Side-chain swaps in a minibinder against FtsE

The target is the cell division ATP-binding protein FtsE from Fibrobacterota.

Target sequence: MIQFSHVSKTYDNQFEALNDIDLFIDKAEFVLLTGESGAGKTTLLKHIYMEEIPSVGQVFVCGYESKYVRRKDIPRLRRKLGIVFQDFRLLYDRNVFENVAFAMRVTGVRERIVKRKVWEVLAHTGLSHKSSFLPSQLSGGEQQRVCIARAIINSPLVLLADEPTGNLDTAVSLEIFSLLQEINSWGTTVVVATHDDHLIKRYHYRQLVLHGGVLVKGGNQSIKPKTWKEPQWSL

Starting binder sequence: NSMSEVEKKEKRVKELKMQLISAIYFYEWALTLLDDPKAKKKLKKQFKKDLKRQIKKIEEAEKALEEAKQ

All structures and binding effects described here are predicted by computation, and none has been measured.

(1) With Y25R introduced, the predicted affinity of the binder for the target rises. Tyr25, on the binder's first helix, lies against Arg89 in a target loop. Arginine keeps that contact and adds a salt bridge to the target's Asp87, a charge pairing that tyrosine cannot offer and the likely source of the gain. The Y25R variant becomes the working design.

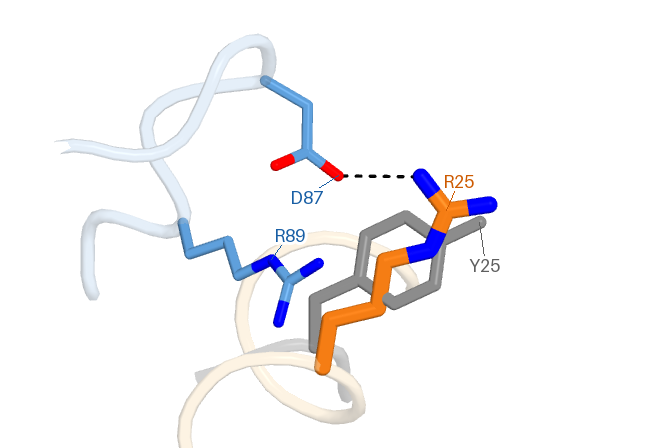
Y25R beside the target's Asp87 and Arg89, with the old side chain in gray, the new one in orange and target residues in blue. Throughout, dashed lines are the polar contacts of just the one model drawn; a bond that most other predictions lack is treated as absent in the text.

(2) The binder bearing R25F is predicted to engage the target less tightly than the working design does. Phenylalanine still rests against the target's Arg89, but the salt bridge to Asp87 is gone. With both aromatic residues faring worse than arginine, charge appears to matter more here than a ring. Arg25 stays.

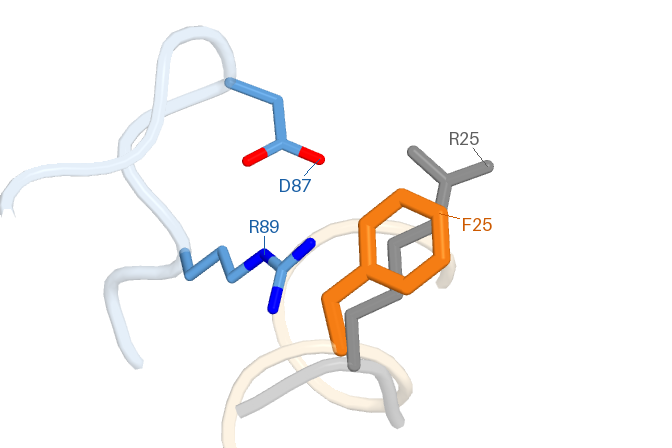
R25F with the target's Asp87 and Arg89.

(3) Judged against the working design, K9L and F26Q together confer improved predicted binding. Position 9 has no lasting contact with the target as either lysine or leucine. Further along the first helix, Gln26 preserves the contacts of Phe26 with the target's Arg89, Leu91, Phe102 and Arg150, and its amide adds a hydrogen bond to Arg150. The binder's Ala30 also settles against target residues Phe102 and Val106. Glutamine plausibly suits this partly charged, partly nonpolar site, although neither swap is tested alone. Both enter the working design.

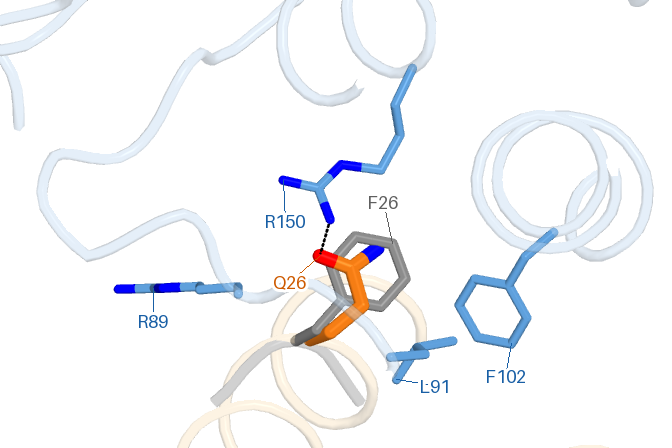
F26Q among the target's Arg89, Leu91, Phe102 and Arg150.

(4) With L33P introduced, predicted affinity falls sharply. At the end of the first helix, proline retains the contact of Leu33 with the target's Arg78 and its backbone hydrogen bond to Arg79, while the nearby binder residue Asp35 loses a salt bridge to the target's Arg76. These changes hardly account for so large a drop. Proline, which is rigid and lacks an amide hydrogen, may strain the helix end and the following loop. Leu33 is kept.

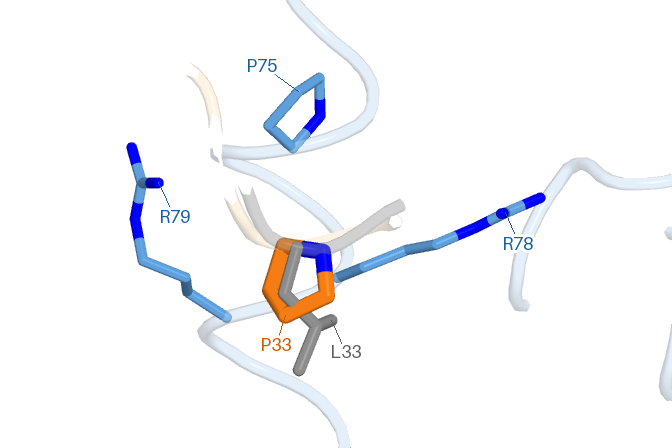
L33P near the target's Pro75, Arg78 and Arg79.

(5) The binder bearing Q26D is expected to hold the target less tightly than the working design does. Aspartate forms a salt bridge with the target's Arg150 and still meets Leu91, but gives up the contacts of glutamine with Arg89 and Phe102. The new ion pair presumably cannot repay both those losses and the cost of removing water from a charge beside nonpolar residues. Gln26 remains.

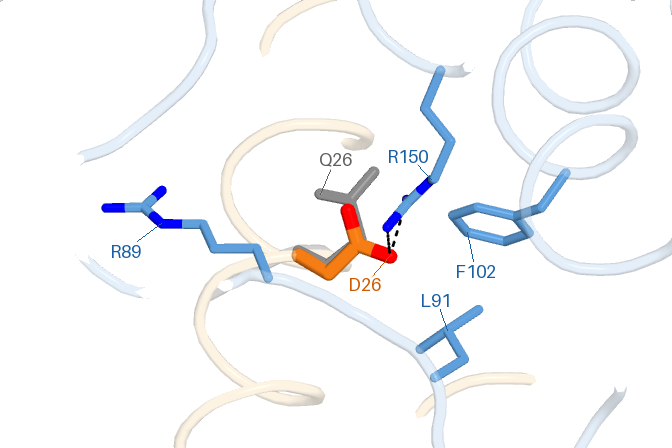
Q26D with the target's Arg89, Leu91, Phe102 and Arg150.

(6) Judged against the working design, Q26V confers essentially no change in predicted binding. Valine loses all contact with the target's Arg150, yet fits against Arg89, Leu90, Leu91 and Phe102. The hydrogen bond made by glutamine is therefore dispensable, apparently because nonpolar contact can compensate for it. Unlike aspartate, both glutamine and valine are uncharged and reach Phe102. The working design keeps Gln26.

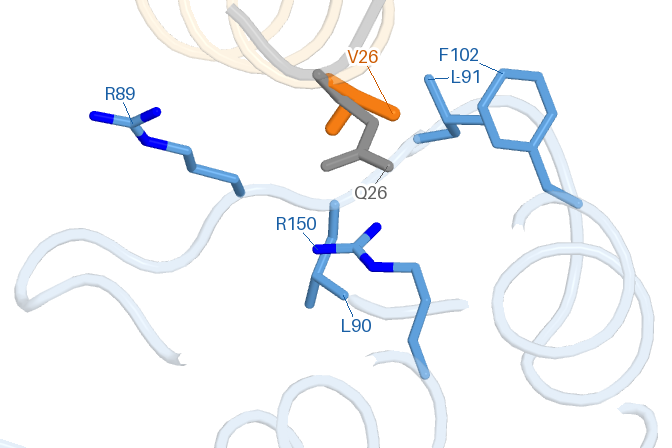
Q26V among the target's Arg89, Leu90, Leu91, Phe102 and Arg150.

(7) With L33S and D50S introduced, computed affinity falls. Ser33 keeps the backbone hydrogen bond to the target's Arg79 but loses the contact that leucine makes with Arg78. On the binder's second helix, Asp50 forms a salt bridge with the target's Arg94 while sitting near the like-charged Asp93, whereas Ser50 only grazes them. Relief from that repulsion seems insufficient to offset the losses, for which either swap could be responsible. Neither is adopted.

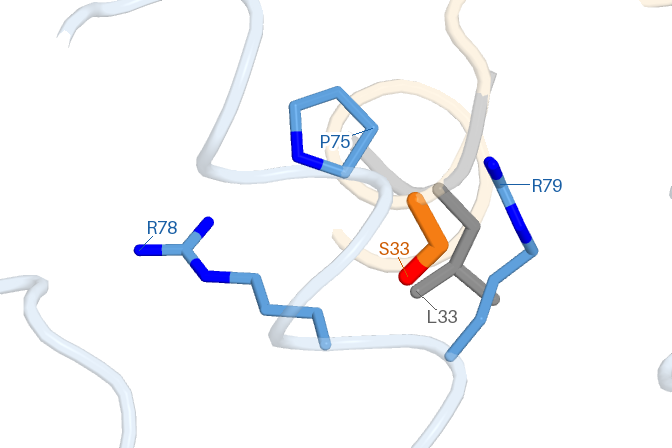
L33S near the target's Pro75, Arg78 and Arg79.

(8) The binder bearing R25Y and D50I is predicted to bind less tightly than the working design. Tyr25 keeps its contact with the target's Arg89 but forfeits the salt bridge to Asp87, and Ile50 forfeits the one to Arg94. Among other shifts, the binder's Ser22 loses its hold on the target's Leu90 and Tyr92. The first trial already favors arginine over tyrosine, so the separate cost of D50I is uncertain. Both swaps are set aside.

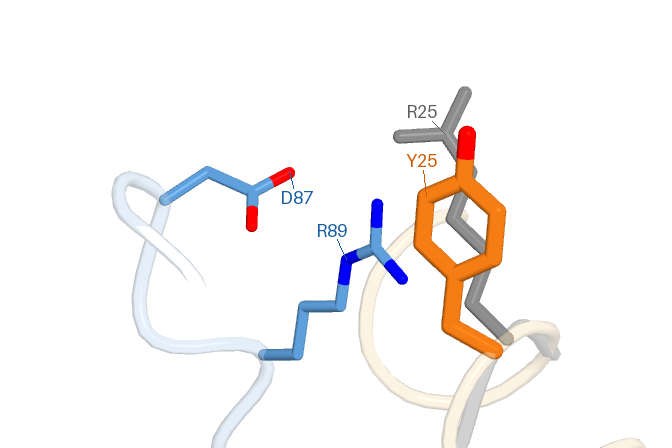
R25Y with the target's Asp87 and Arg89.

(9) Judged against the working design, Y27R confers diminished predicted binding. Tyr27, on the first helix, lays its ring against the target's Leu91 and Phe102 and hydrogen bonds to Arg94. Arginine retains only the Phe102 contact and brings a positive charge close to Arg94. The side chain that helps near an aspartate at position 25 thus probably meets repulsion here. Tyr27 is retained.

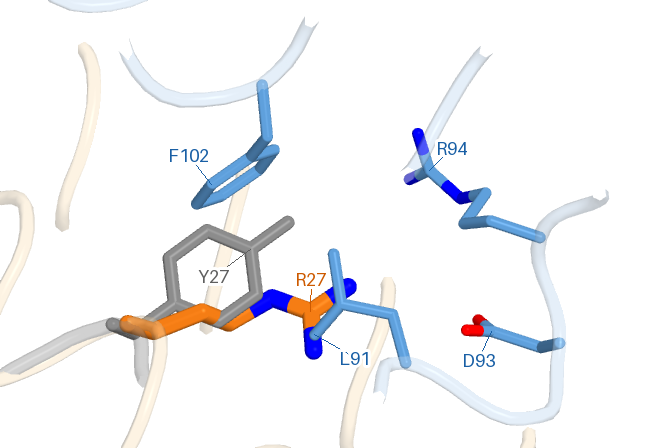
Y27R beside the target's Leu91, Asp93, Arg94 and Phe102.

(10) With K14A and M18A introduced, predicted affinity holds steady. Neither of these first-helix positions makes a persistent contact with the target before or after the swaps, and alanine is well suited to a helix, which may explain the tolerance. The working design is unchanged.

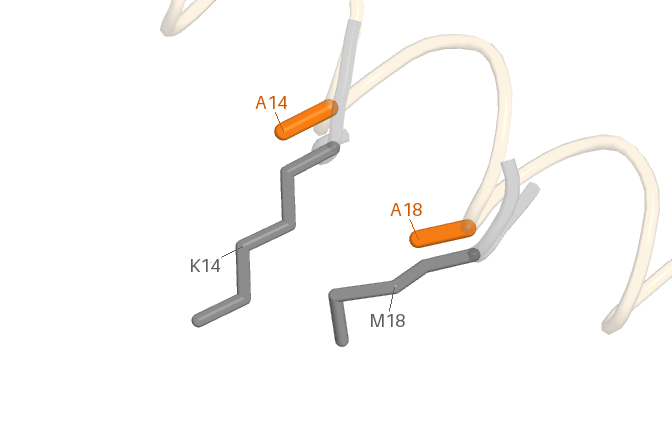
M18A and K14A, with no target residue close enough to be drawn.

(11) The binder bearing A30G and L34K is predicted to engage the target far less tightly than the working design does. Ala30 nestles against the target's Phe102 and Val106, whereas glycine merely brushes Val106. In the binder's loop, Leu34 has only glancing contacts, while Lys34 rests on Val106 and hydrogen bonds to its backbone. The binder's Asp35 again loses its salt bridge to the target's Arg76. Glycine may leave a gap and loosen the helix, and lysine may be unwelcome near the target's arginines, but the effects cannot be separated. Neither swap is kept.

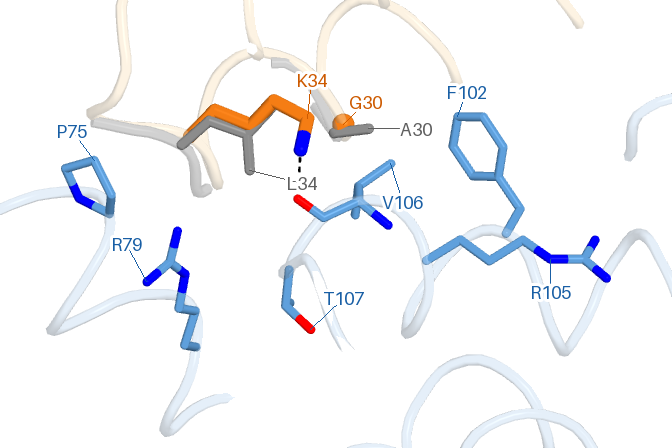
L34K and A30G with the target's Pro75, Arg79, Phe102, Arg105, Val106 and Thr107.

(12) Judged against the working design, K14A and Q46E leave predicted binding about the same. Position 14 remains out of contact. Gln46, on the second helix, only skims the target's Arg94 and Phe102, and glutamate forms no stable interaction with either, so the added charge seems to find no partner. The binder's Ala30 slips from the target's Val106 without evident cost. The pair is not carried forward.

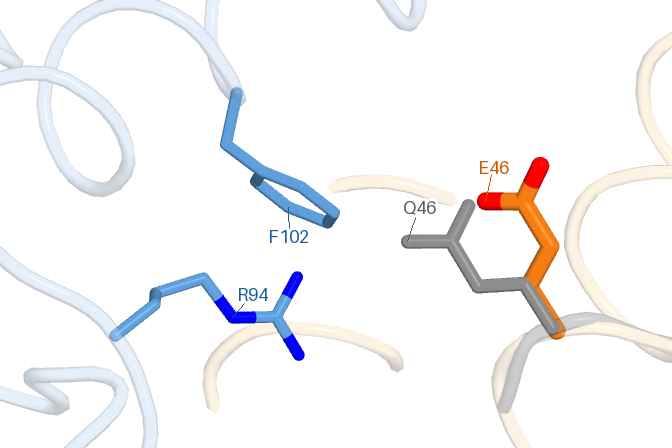
Q46E near the target's Arg94 and Phe102.

(13) With Y27F and L33F introduced, modelled affinity falls. Phe27 keeps the ring contacts with the target's Leu91 and Phe102 but has no hydroxyl to bond with Arg94. Phe33 preserves the interactions of leucine and extends its side-chain contacts to the target's Arg79, Val106 and Thr107, while the binder's Ala30 parts from Val106. The missing hydroxyl or the added bulk could explain the decline, and wider contact does not prevent it. Tyr27 and Leu33 stay.

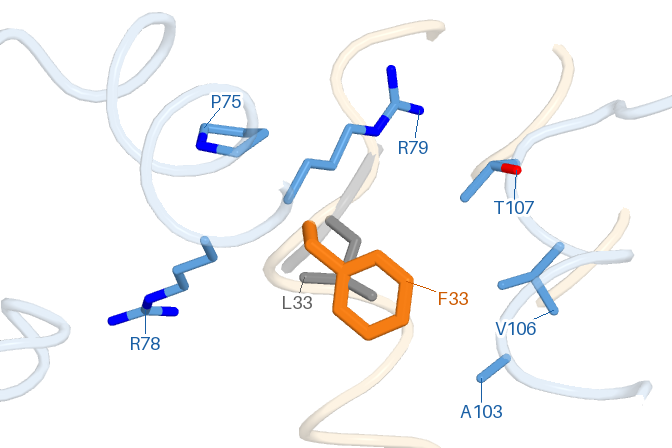
L33F among the target's Pro75, Arg78, Arg79, Ala103, Val106 and Thr107.

(14) The binder bearing A23S and Y27M is expected to bind far less tightly than the working design. Ala23, on the first helix, lightly touches the target's Leu90 and Leu91, and serine gains hydrogen bonds to the backbone of Leu90 and Tyr92. Met27, however, keeps only the Leu91 contact of tyrosine, losing Phe102 and Arg94. The binder's Gln26 also leaves the target's Phe102, and Ala30 leaves Val106. Erosion of this nonpolar patch plausibly outweighs the new bonds, though Ser23 may contribute to the loss. Both swaps are dropped.

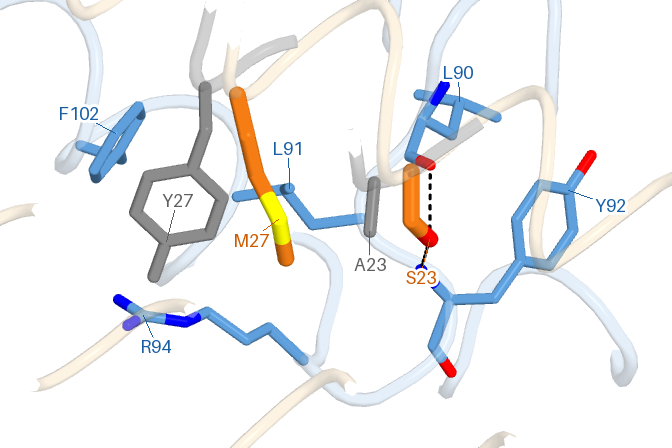
A23S and Y27M with the target's Leu90, Leu91, Tyr92, Arg94 and Phe102.

(15) Judged against the working design, K14A alone confers no appreciable change in predicted binding. Neither lysine nor alanine engages the target, in agreement with the earlier paired trials. Lys14 is left in place.

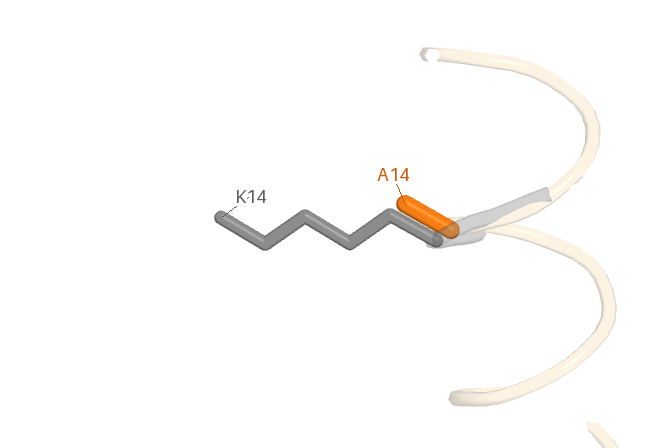
K14A, with no target residue near enough to be shown.

(16) With I21V introduced, computed affinity holds steady. This first-helix position has no sustained contact with the target as either residue, so removing a methylene group apparently costs the interface nothing. Ile21 remains.

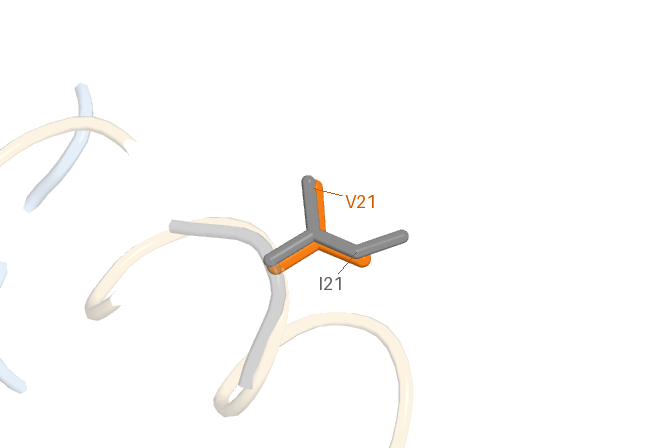
I21V, with no target residue close enough to be drawn.

The best design overall is the working design from the third trial, carrying K9L, Y25R and F26Q. Its interface is modelled with confidence, and its predicted binding is far better than that of the starting binder.

Final binder sequence: NSMSEVEKLEKRVKELKMQLISAIRQYEWALTLLDDPKAKKKLKKQFKKDLKRQIKKIEEAEKALEEAKQ

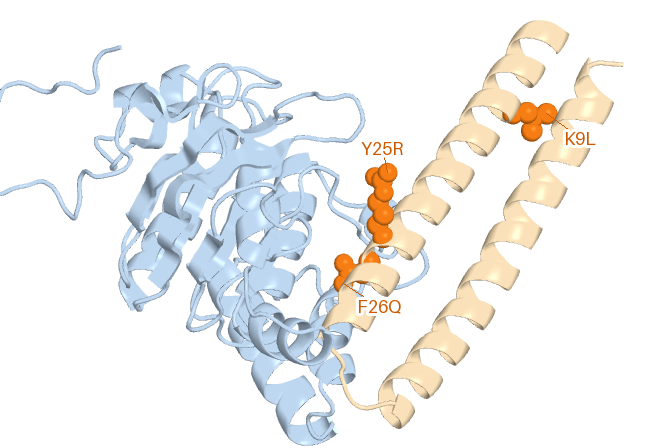
The final complex, with the target in pale blue, the binder in pale orange and the side chains that differ from the start as orange spheres.

Against this target, the predictions favor a binder helix that covers the nonpolar patch of Leu91, Phe102 and Val106 and complements the charges around it. On the binder, position 25 is best served by arginine, paired with the target's Asp87. Position 26 suits an uncharged residue such as glutamine or valine, and position 27 suits tyrosine, whose ring meets the patch while its hydroxyl reaches the target's Arg94. Ala30, Leu33 and Asp50 appear worth keeping, although the evidence for Ala30 and Asp50 comes only from paired swaps.

Other binder residues support the modelled interface but are never varied. Gln19 and Ser22 lie near the target's Tyr92, Trp29 against its Tyr49, Arg78, Ile83 and Phe85, and Leu43 against its Phe102 and Val106. The binder's Thr32, Asp35 and Arg53 make polar links to the target's Arg78, Arg76 and Arg79, and Asp93, respectively. Binder positions 14, 18, 21 and 46 tolerate the swaps tried, without benefit.

The predictions disfavor aromatic residues at binder position 25, aspartate at 26, arginine at 27 and especially proline at 33, along with the pairs A30G with L34K and A23S with Y27M. They also caution against buying a new hydrogen bond or salt bridge at the expense of contact with the target's Phe102.